The target was an HPr domain-containing protein from Bacillota, possibly a single domain of it: MCSIMIQLHSIKELHSFIDIINEYPGSYEIAKGSYAVNAKSLMTLLSLDLSKPFKLIISSENADEVLNKIQPFILHE

The starting binder was a nanobody, numbered sequentially along its chain: QLQLVETGGGLVKPGGSLRLSCVVSGFTVSDYYMAWVRQAPGKELEWVSSIYEREGDTYYEDSVKGRFTISTDNAKNTLYLQMSSLKPEDTAVYYCARFVVNFGGGSFGIDHWGQGTQVTVSS

The predicted pose of the binder on its target:
């Protein structure tokens, strides 16, 4: 299990991000304040305030490959 | 006053086709991320397809790719979903929805949607 901060800047980035995580098995959750929601659900992502970074929690044997592919969306700094 | 009115649903046999229409008033359909979402009996809302005309972007859920086509007619301020090769699992109430993606302060997601139109795919 690992966590990383994600920031998306456009509808294109949102769709690219969710396409990537949906290619892999495992558990992918978003922690936003006091709740956690399924990161593989586009309806859920579209219901979030995406103007702010969010925390992605990855529990997957494929975590390293997923982290590689989502590098463009990882908040650095 | 914002209004989204869905029409075009009905009963159709597997393999059949329907075209859903969403007539929009109160805003310009091409200025927003517009979507078709559906809800089957006893199921959660499912995103089906989206269009953001200003960017020329269309998106489809995997199970409908190649079967459904989303489009707009800006002269009529209308959103369409052309459905073909329909399957029983496509049975649902289909909603036309406007999304706000970057809305902060606790309200976000679908900010307006219509009454829905029933699509039933059955032998």
């Amino acid at each position: 299990m690992c966590s990383i901060m994600i920031q998306l800047h456009s509808i294109k980035e949102l769709h690219s991000f969710i396409d990537i995580i949906n290619e892999y098995p495992g558990s992918y959750e978003i922690a936003k304040g006091s709740y956690a929601v399924n990161a593989k659900s586009l309806m859920t992502l579209l219901s979030l305030d995406l103007s702010k970074p969010f925390k992605l929690i990855i529990s997957s044997e494929n975590a390293d490959e997923v982290l590689n592919k989502i590098q463009p969306f990882i908040l650095h700094e | 006053q914002l209004q989204l009115v869905e029409t075009g649903g009905g009963l159709v046999k597997p393999g059949g086709s329907l075209r859903l229409s969403c007539v929009v008033s109160g805003f310009t359909v091409s200025d927003y991320y517009m979507a078709w979402v559906r809800q089957a009996p006893g199921k959660e809302l499912e995103w089906v397809s989206s269009i953001y005309e200003r960017e020329g972007d269309t998106y489809y859920e995997d199970s409908v790719k190649g079967r459904f086509t989303i489009s707009t007619d800006n002269a009529k301020n209308t959103l369409y979903l052309q459905m073909s090769s329909l399957k029983p699992e496509d049975t649902a109430v289909y909603y036309c929805a406007r999304f706000v993606v970057n809305f902060g302060g606790g309200s976000f997601g679908i900010d307006h949607w219509g009454q829905g139109t029933q699509v039933t795919v059955s032998s």

All structures and binding effects described here are computed predictions that experiments would have to confirm.

## Mutant 1: Asp57→Tyr/Phe108→Trp

Asp57→Tyr/Phe108→Trp ranked far worse than the starting nanobody, which remained the working design. Binder Asp57 had formed a salt bridge with target Lys12, while binder Phe108 lay against target Ser47, Leu48 and Asp49. The mutant could not be placed reliably. Lost charge pairing or added bulk might have been responsible, but the two mutations were not separated.

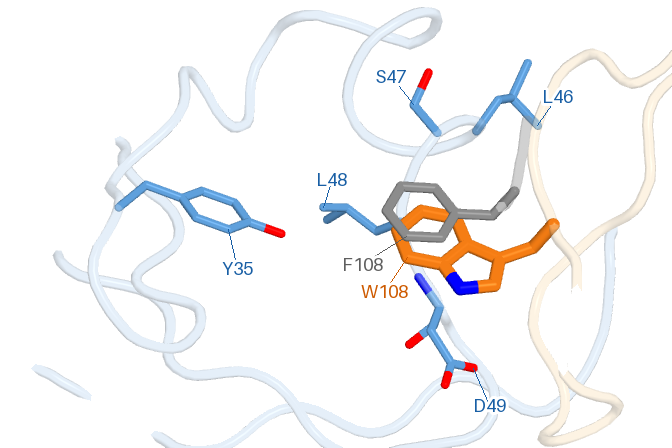
Phe108→Trp overlaid on the earlier pose, with the old side chain gray, the new one orange, and target residues, including Ser47, Leu48 and Asp49, blue. These views use one predicted model apiece and draw its polar contacts as dashes; the text goes by what most predictions agree on, which may be fewer bonds.

## Mutant 2: Gly109→Val

Gly109→Val was predicted to destabilize the complex severely. This glycine in the binder's CDR3 loop had shared a backbone hydrogen bond with target Leu46, and no dependable binding mode emerged with valine. A side chain that branches next to the backbone may have restricted the loop's shape.

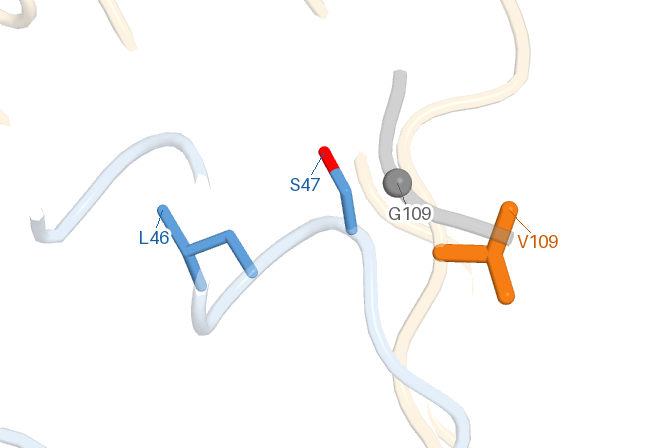
Gly109→Val overlaid on the earlier pose beside target Leu46 and Ser47.

## Mutant 3: Val101→Phe

Val101→Phe left predicted binding about the same and was not kept. The ring retained this CDR3 position's contacts with target Ile11 and Leu46 and added Leu14. However, target Leu46 lost its packing with binder Tyr33 and its hydrogen bond with binder Gly109, so gains and losses may have cancelled.

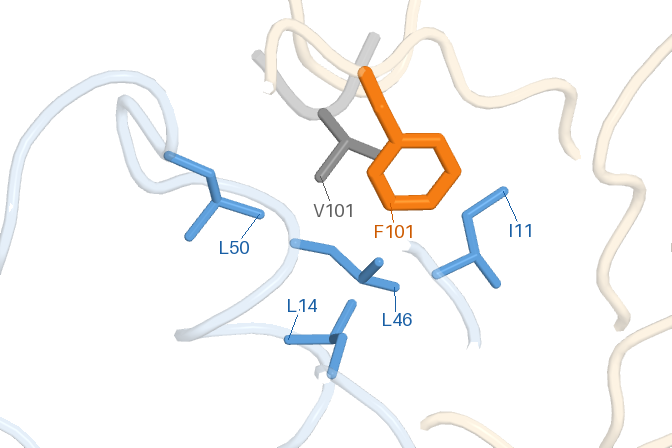
Val101→Phe among target Ile11, Leu14, Leu46 and Leu50.

## Mutant 4: Phe103→Leu

With Phe103→Leu, the nanobody ranked worse. This CDR3 phenylalanine had made no consistent contact with the target, yet replacing it left the pose uncertain. The contacts did not explain the loss.

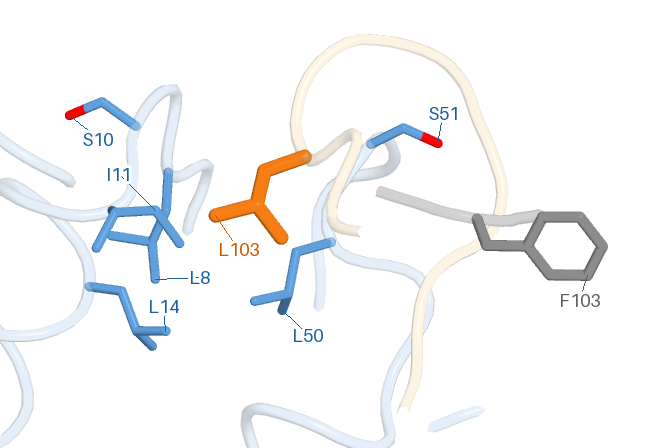
Phe103→Leu overlaid on the earlier pose near target Leu8, Ile11 and Leu50.

## Mutant 5: Val101→Ile/Gly104→Ser

Val101→Ile/Gly104→Ser was predicted to improve binding and became the working design. Isoleucine, one carbon larger than valine, still rested on target Ile11 and Leu46, while the new serine grazed target Ser51. Nearby, binder Phe108 exchanged target Ser47 for the more hydrophobic Leu50. Better nonpolar packing or a less flexible CDR3 could have helped, but neither mutation could be credited alone.

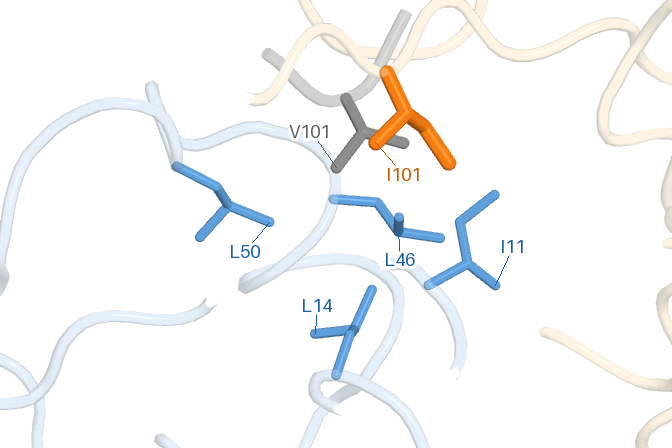
Val101→Ile among target Ile11, Leu14, Leu46 and Leu50.

## Mutant 6: Phe103→Lys/Ser104→Gly

Phe103→Lys/Ser104→Gly was predicted to impair binding greatly. In the working design, binder Phe103 now nestled against target Leu8, His9, Ser10, Ile11 and Leu50, whereas the mutant had no reliable pose. A charged lysine probably suited this partly hydrophobic patch poorly, although removing the serine beside target Ser51 may also have contributed.

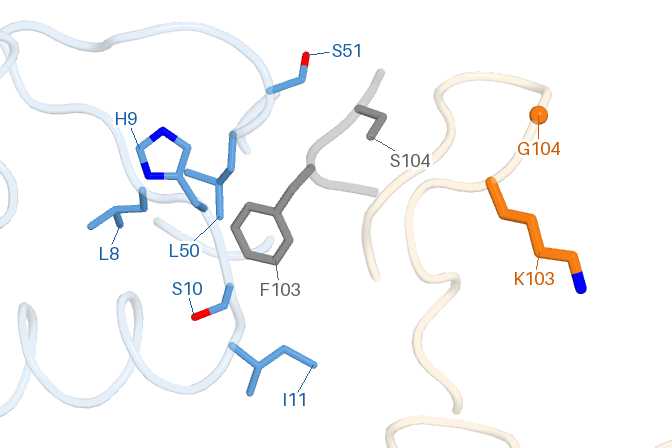
Phe103→Lys/Ser104→Gly overlaid on the earlier pose near target Leu8, Ile11, Leu50 and Ser51.

## Mutant 7: Asp57→Lys

The charge reversal Asp57→Lys ranked far worse. It replaced the CDR2 partner of target Lys12 with another positive side chain, and no convincing complex emerged. The likely cause was that an attractive salt bridge gave way to repulsion.

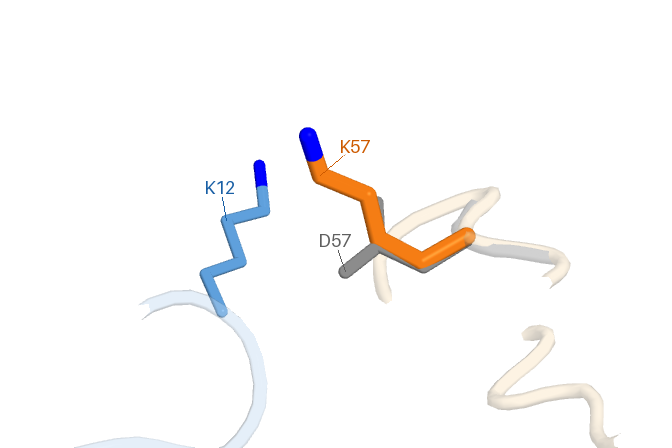
Asp57→Lys overlaid on the earlier pose opposite target Lys12.

## Mutant 8: Phe103→Gln/Phe108→Lys

Phe103→Gln/Phe108→Lys was predicted to destabilize the complex. Glutamine did not hold the target patch around Leu8 and Ile11. Lysine only skimmed target residues 46 to 49, whereas its predecessor had covered Leu48, Asp49 and Leu50. The pose shifted, and binder Tyr52 lost target Ile11. Together, the polar replacements probably removed useful hydrophobic packing.

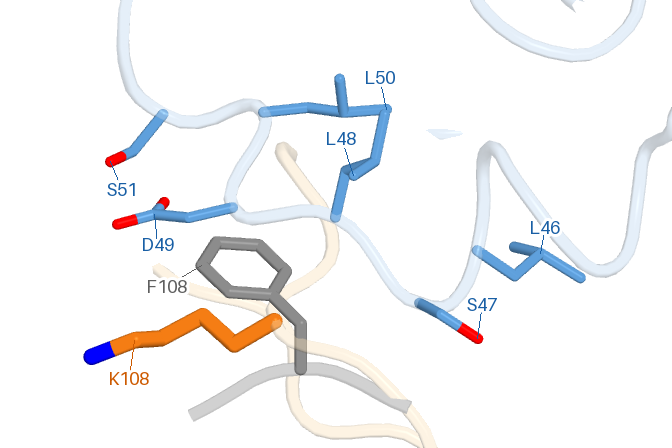
Phe108→Lys beside the target stretch from Leu46 to Ser51.

## Mutant 9: Tyr59→Val

Tyr59→Val caused a steep fall in predicted binding. The CDR2 tyrosine had lain against target Ile11 and His15, and with valine the nanobody's placement became uncertain. Valine is hydrophobic, but it presumably lacked the ring's reach and broad face.

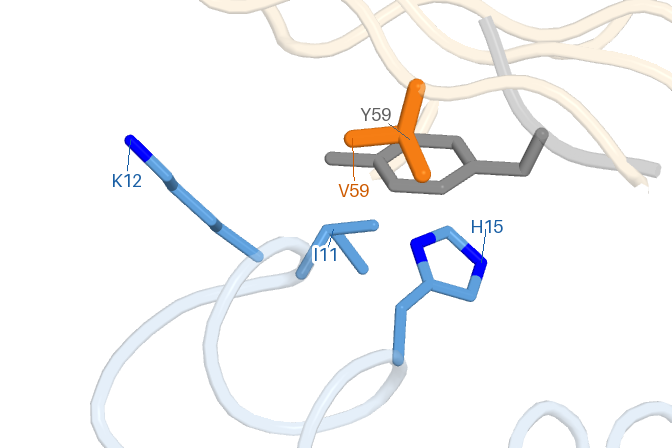
Tyr59→Val near target Ile11, Lys12 and His15.

## Mutant 10: Tyr59→Arg

Tyr59→Arg also ranked far worse. Arginine kept contact with target His15 and formed a salt bridge with target Asp19, but gave up Ile11. Binder Asp57 lost its bridge to target Lys12, and binder Trp47 lost target His15. The new ion pair apparently could not repay the disruption around it.

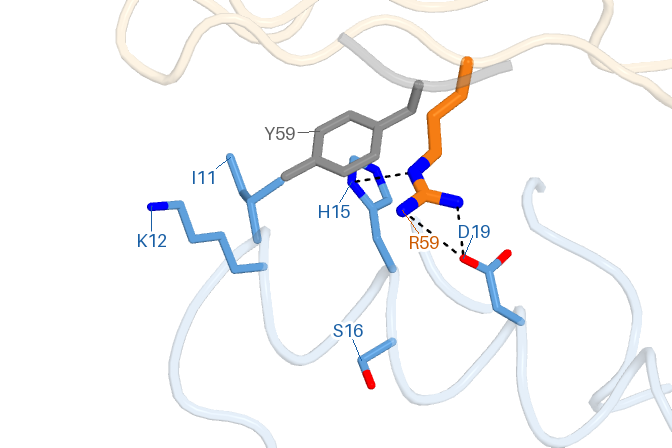
Tyr59→Arg near target Lys12, His15 and Asp19.

## Mutant 11: Tyr33→Trp

Tyr33→Trp was predicted to stabilize the complex and was carried forward. The larger CDR1 ring gave up tyrosine's hydrogen bond to target His15, but covered Lys12 as well as Ile11 and His15. Binder Ser50 now hydrogen-bonded to that histidine, and binder Tyr59 to target Ser16. Broader packing and these new bonds seemed to outweigh the contacts lost by binder Tyr52 and Tyr59 with target Ile11, and by binder Phe99 with target Met43.

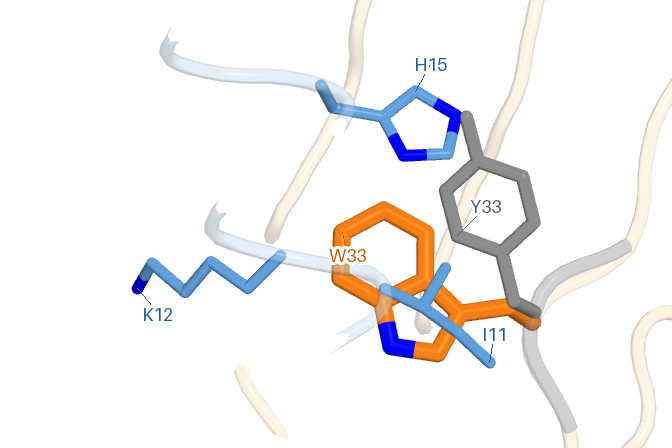
Tyr33→Trp by target Ile11, Lys12 and His15, with the old binder overlaid on the new pose.

## Mutant 12: Phe99→Leu

Phe99→Leu ranked worse than the new working design. The CDR3 ring had spanned target Ile11, His15 and Leu46, but leucine reached only Ile11. Also lost were the links from binder Val37, Tyr59 and Lys65 to target Met43, Ser16 and Asp19, respectively. This suggested that the ring helped seat the wider interface.

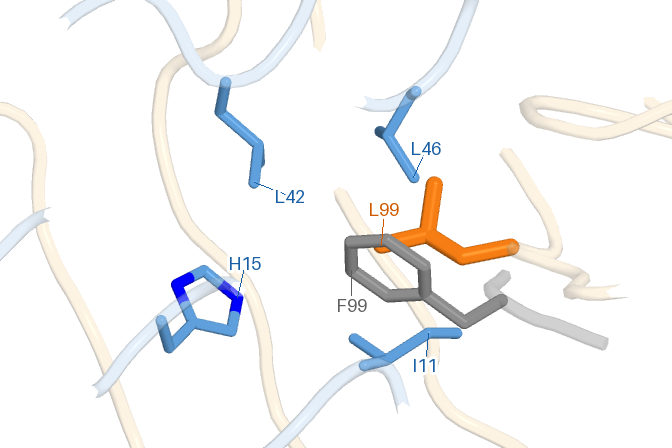
Phe99→Leu among target Ile11, His15, Leu42 and Leu46.

## Mutant 13: Tyr59→Thr

Tyr59→Thr was predicted to impair binding severely. Tyrosine had touched target His15 and Asp19 while hydrogen-bonding to Ser16, and the mutant yielded no trustworthy pose. Threonine also carries a hydroxyl, but probably too close to the backbone to substitute.

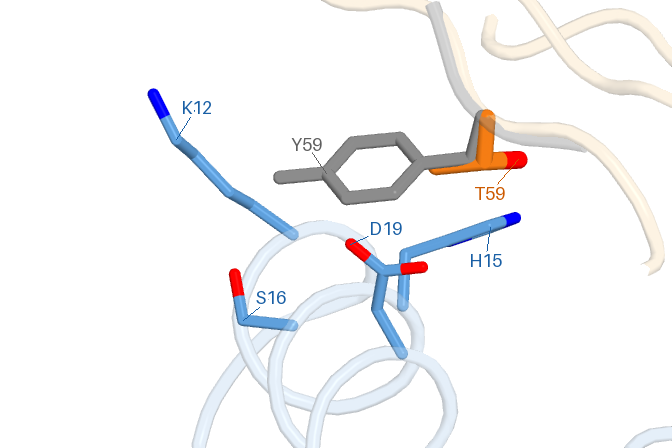
Tyr59→Thr overlaid on the earlier pose near target His15, Ser16 and Asp19.

## Mutant 14: Phe108→Asp

Phe108→Asp ranked worse. By this stage the ring sat against target Ser10, Ile11, Leu14 and Leu50, whereas aspartate made no lasting contact. Binder Phe99 and Ile101 gained some packing, but apparently too little to replace an aromatic group on this largely nonpolar surface.

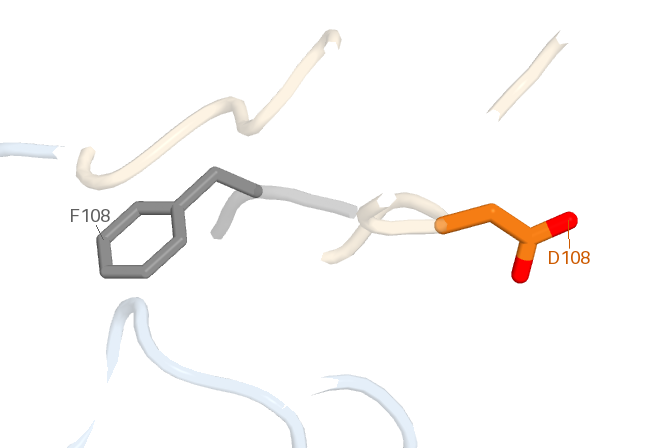
Phe108→Asp with the old binder overlaid on the new pose and no target residue close enough to draw.

## Mutant 15: Phe108→Tyr/Ile110→Val

Phe108→Tyr/Ile110→Val was predicted to destabilize the complex strongly. Tyrosine left target Ile11 and Leu14 to lie along Asp49, Leu50 and Ser51, hydrogen-bonding to the Ser51 backbone. Valine lost isoleucine's packing against target Leu46 and only brushed Met43. Binder Leu45 and Tyr59 lost contacts too. Two chemically modest changes thus rearranged much of the interface, though their separate effects were unknown.

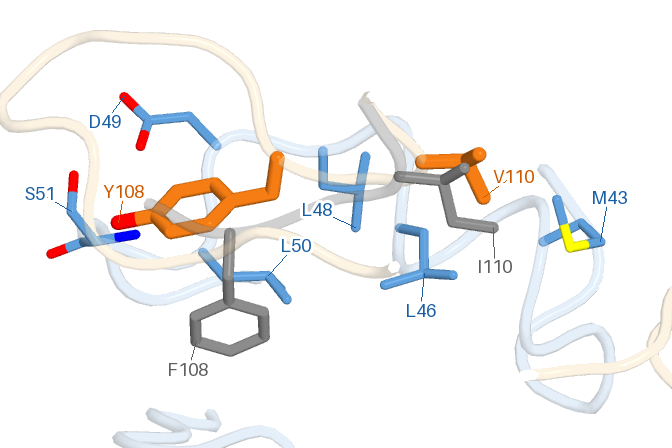
Phe108→Tyr/Ile110→Val near target Met43, Leu46, Leu50 and Ser51, with the old binder overlaid on the new pose.

## Mutant 16: Ile101→Asp

Ile101→Asp ranked better and joined the working design. The isoleucine had by now only grazed target Ile11, and aspartate made no persistent contact, so the contacts did not explain the gain. Possibly this position had become exposed enough to favor a charged group.

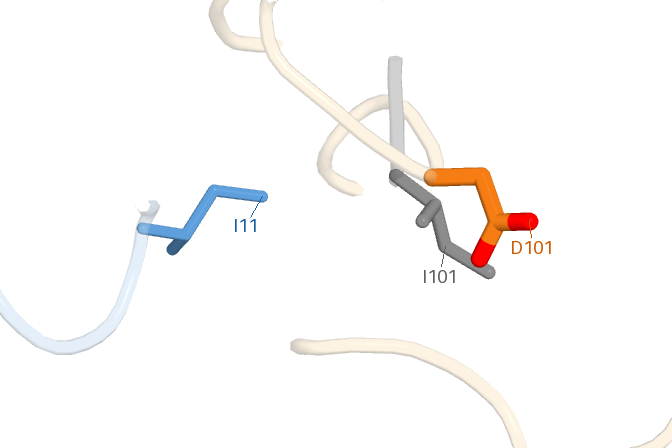
Ile101→Asp near target Ile11.

## Mutant 17: Gly109→Tyr

Gly109→Tyr made little difference to the ranking and was not adopted. Both residues touched target Leu46 only lightly, while binder Phe108 gained target Leu14. Glycine was therefore not essential here, and valine's earlier penalty may have reflected its branching or the different surrounding sequence.

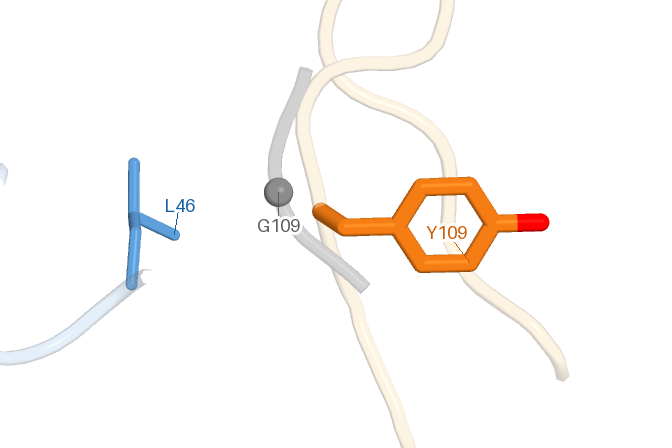
Gly109→Tyr beside target Leu46.

## Mutant 18: Phe108→Asp

Phe108→Asp, now alongside binder Asp101, left predicted binding essentially unchanged and was not kept. The ring had been contacting only target Leu50, and aspartate just reached target Leu46. Binder Phe99 gained target Leu42, and binder Phe103 gained target Leu8 and Ser51. The mutation probably cost less than before because the ring had less packing to lose.

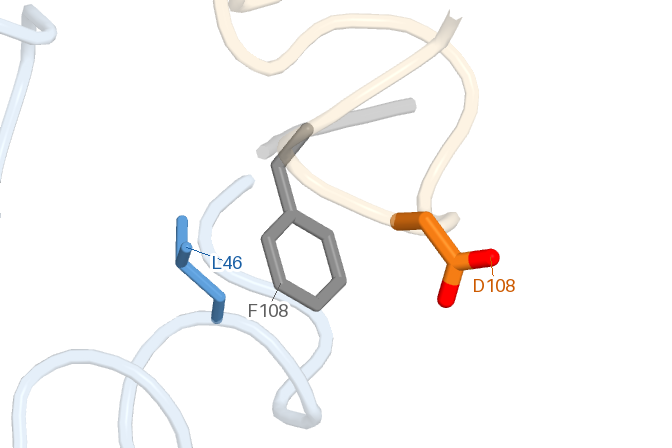
Phe108→Asp near target Leu46, with the old binder overlaid on the new pose.

## The final design

The best design was mutant 16, which differed from the start by Tyr33→Trp/Val101→Asp/Gly104→Ser. It ranked far better than the starting nanobody, and its interface was predicted with confidence.

Its sequence was: QLQLVETGGGLVKPGGSLRLSCVVSGFTVSDYWMAWVRQAPGKELEWVSSIYEREGDTYYEDSVKGRFTISTDNAKNTLYLQMSSLKPEDTAVYYCARFVDNFSGGSFGIDHWGQGTQVTVSS

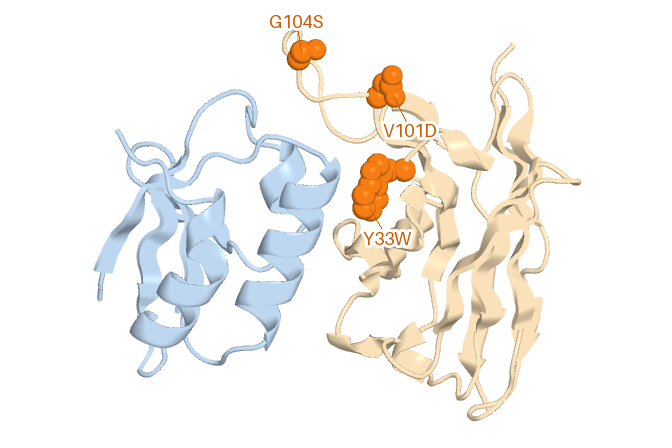
The final complex, with the target pale blue, the binder pale orange, and side chains that differ from the start as orange spheres.

## What the predictions favored

The predictions favored aromatic coverage of the target's helical surface around Ile11, His15 and Leu46, supplied by binder Trp33, Tyr59 and Phe99. The hydrophobic framework residues Val37, Leu45 and Trp47 surrounded target Met43, although they were never mutated, and binder Ile110 covered target Leu46.

Polar partners completed the interface. Binder Asp57 paired with target Lys12, and both mutants that replaced it ranked far worse. Binder Lys65 paired with target Asp19, while the hydroxyls of binder Ser50 and Tyr59 suited target His15 and Ser16.

The middle of CDR3 depended more on context. Aspartate was favored at binder position 101 once packing there had faded, the value of Phe108 varied with its contacts, and position 109 tolerated tyrosine late but not valine early. The predictions argued against a positive charge at binder position 57, smaller side chains at 59 or 99, replacing Phe103, and gaining a new polar contact at the expense of established ones.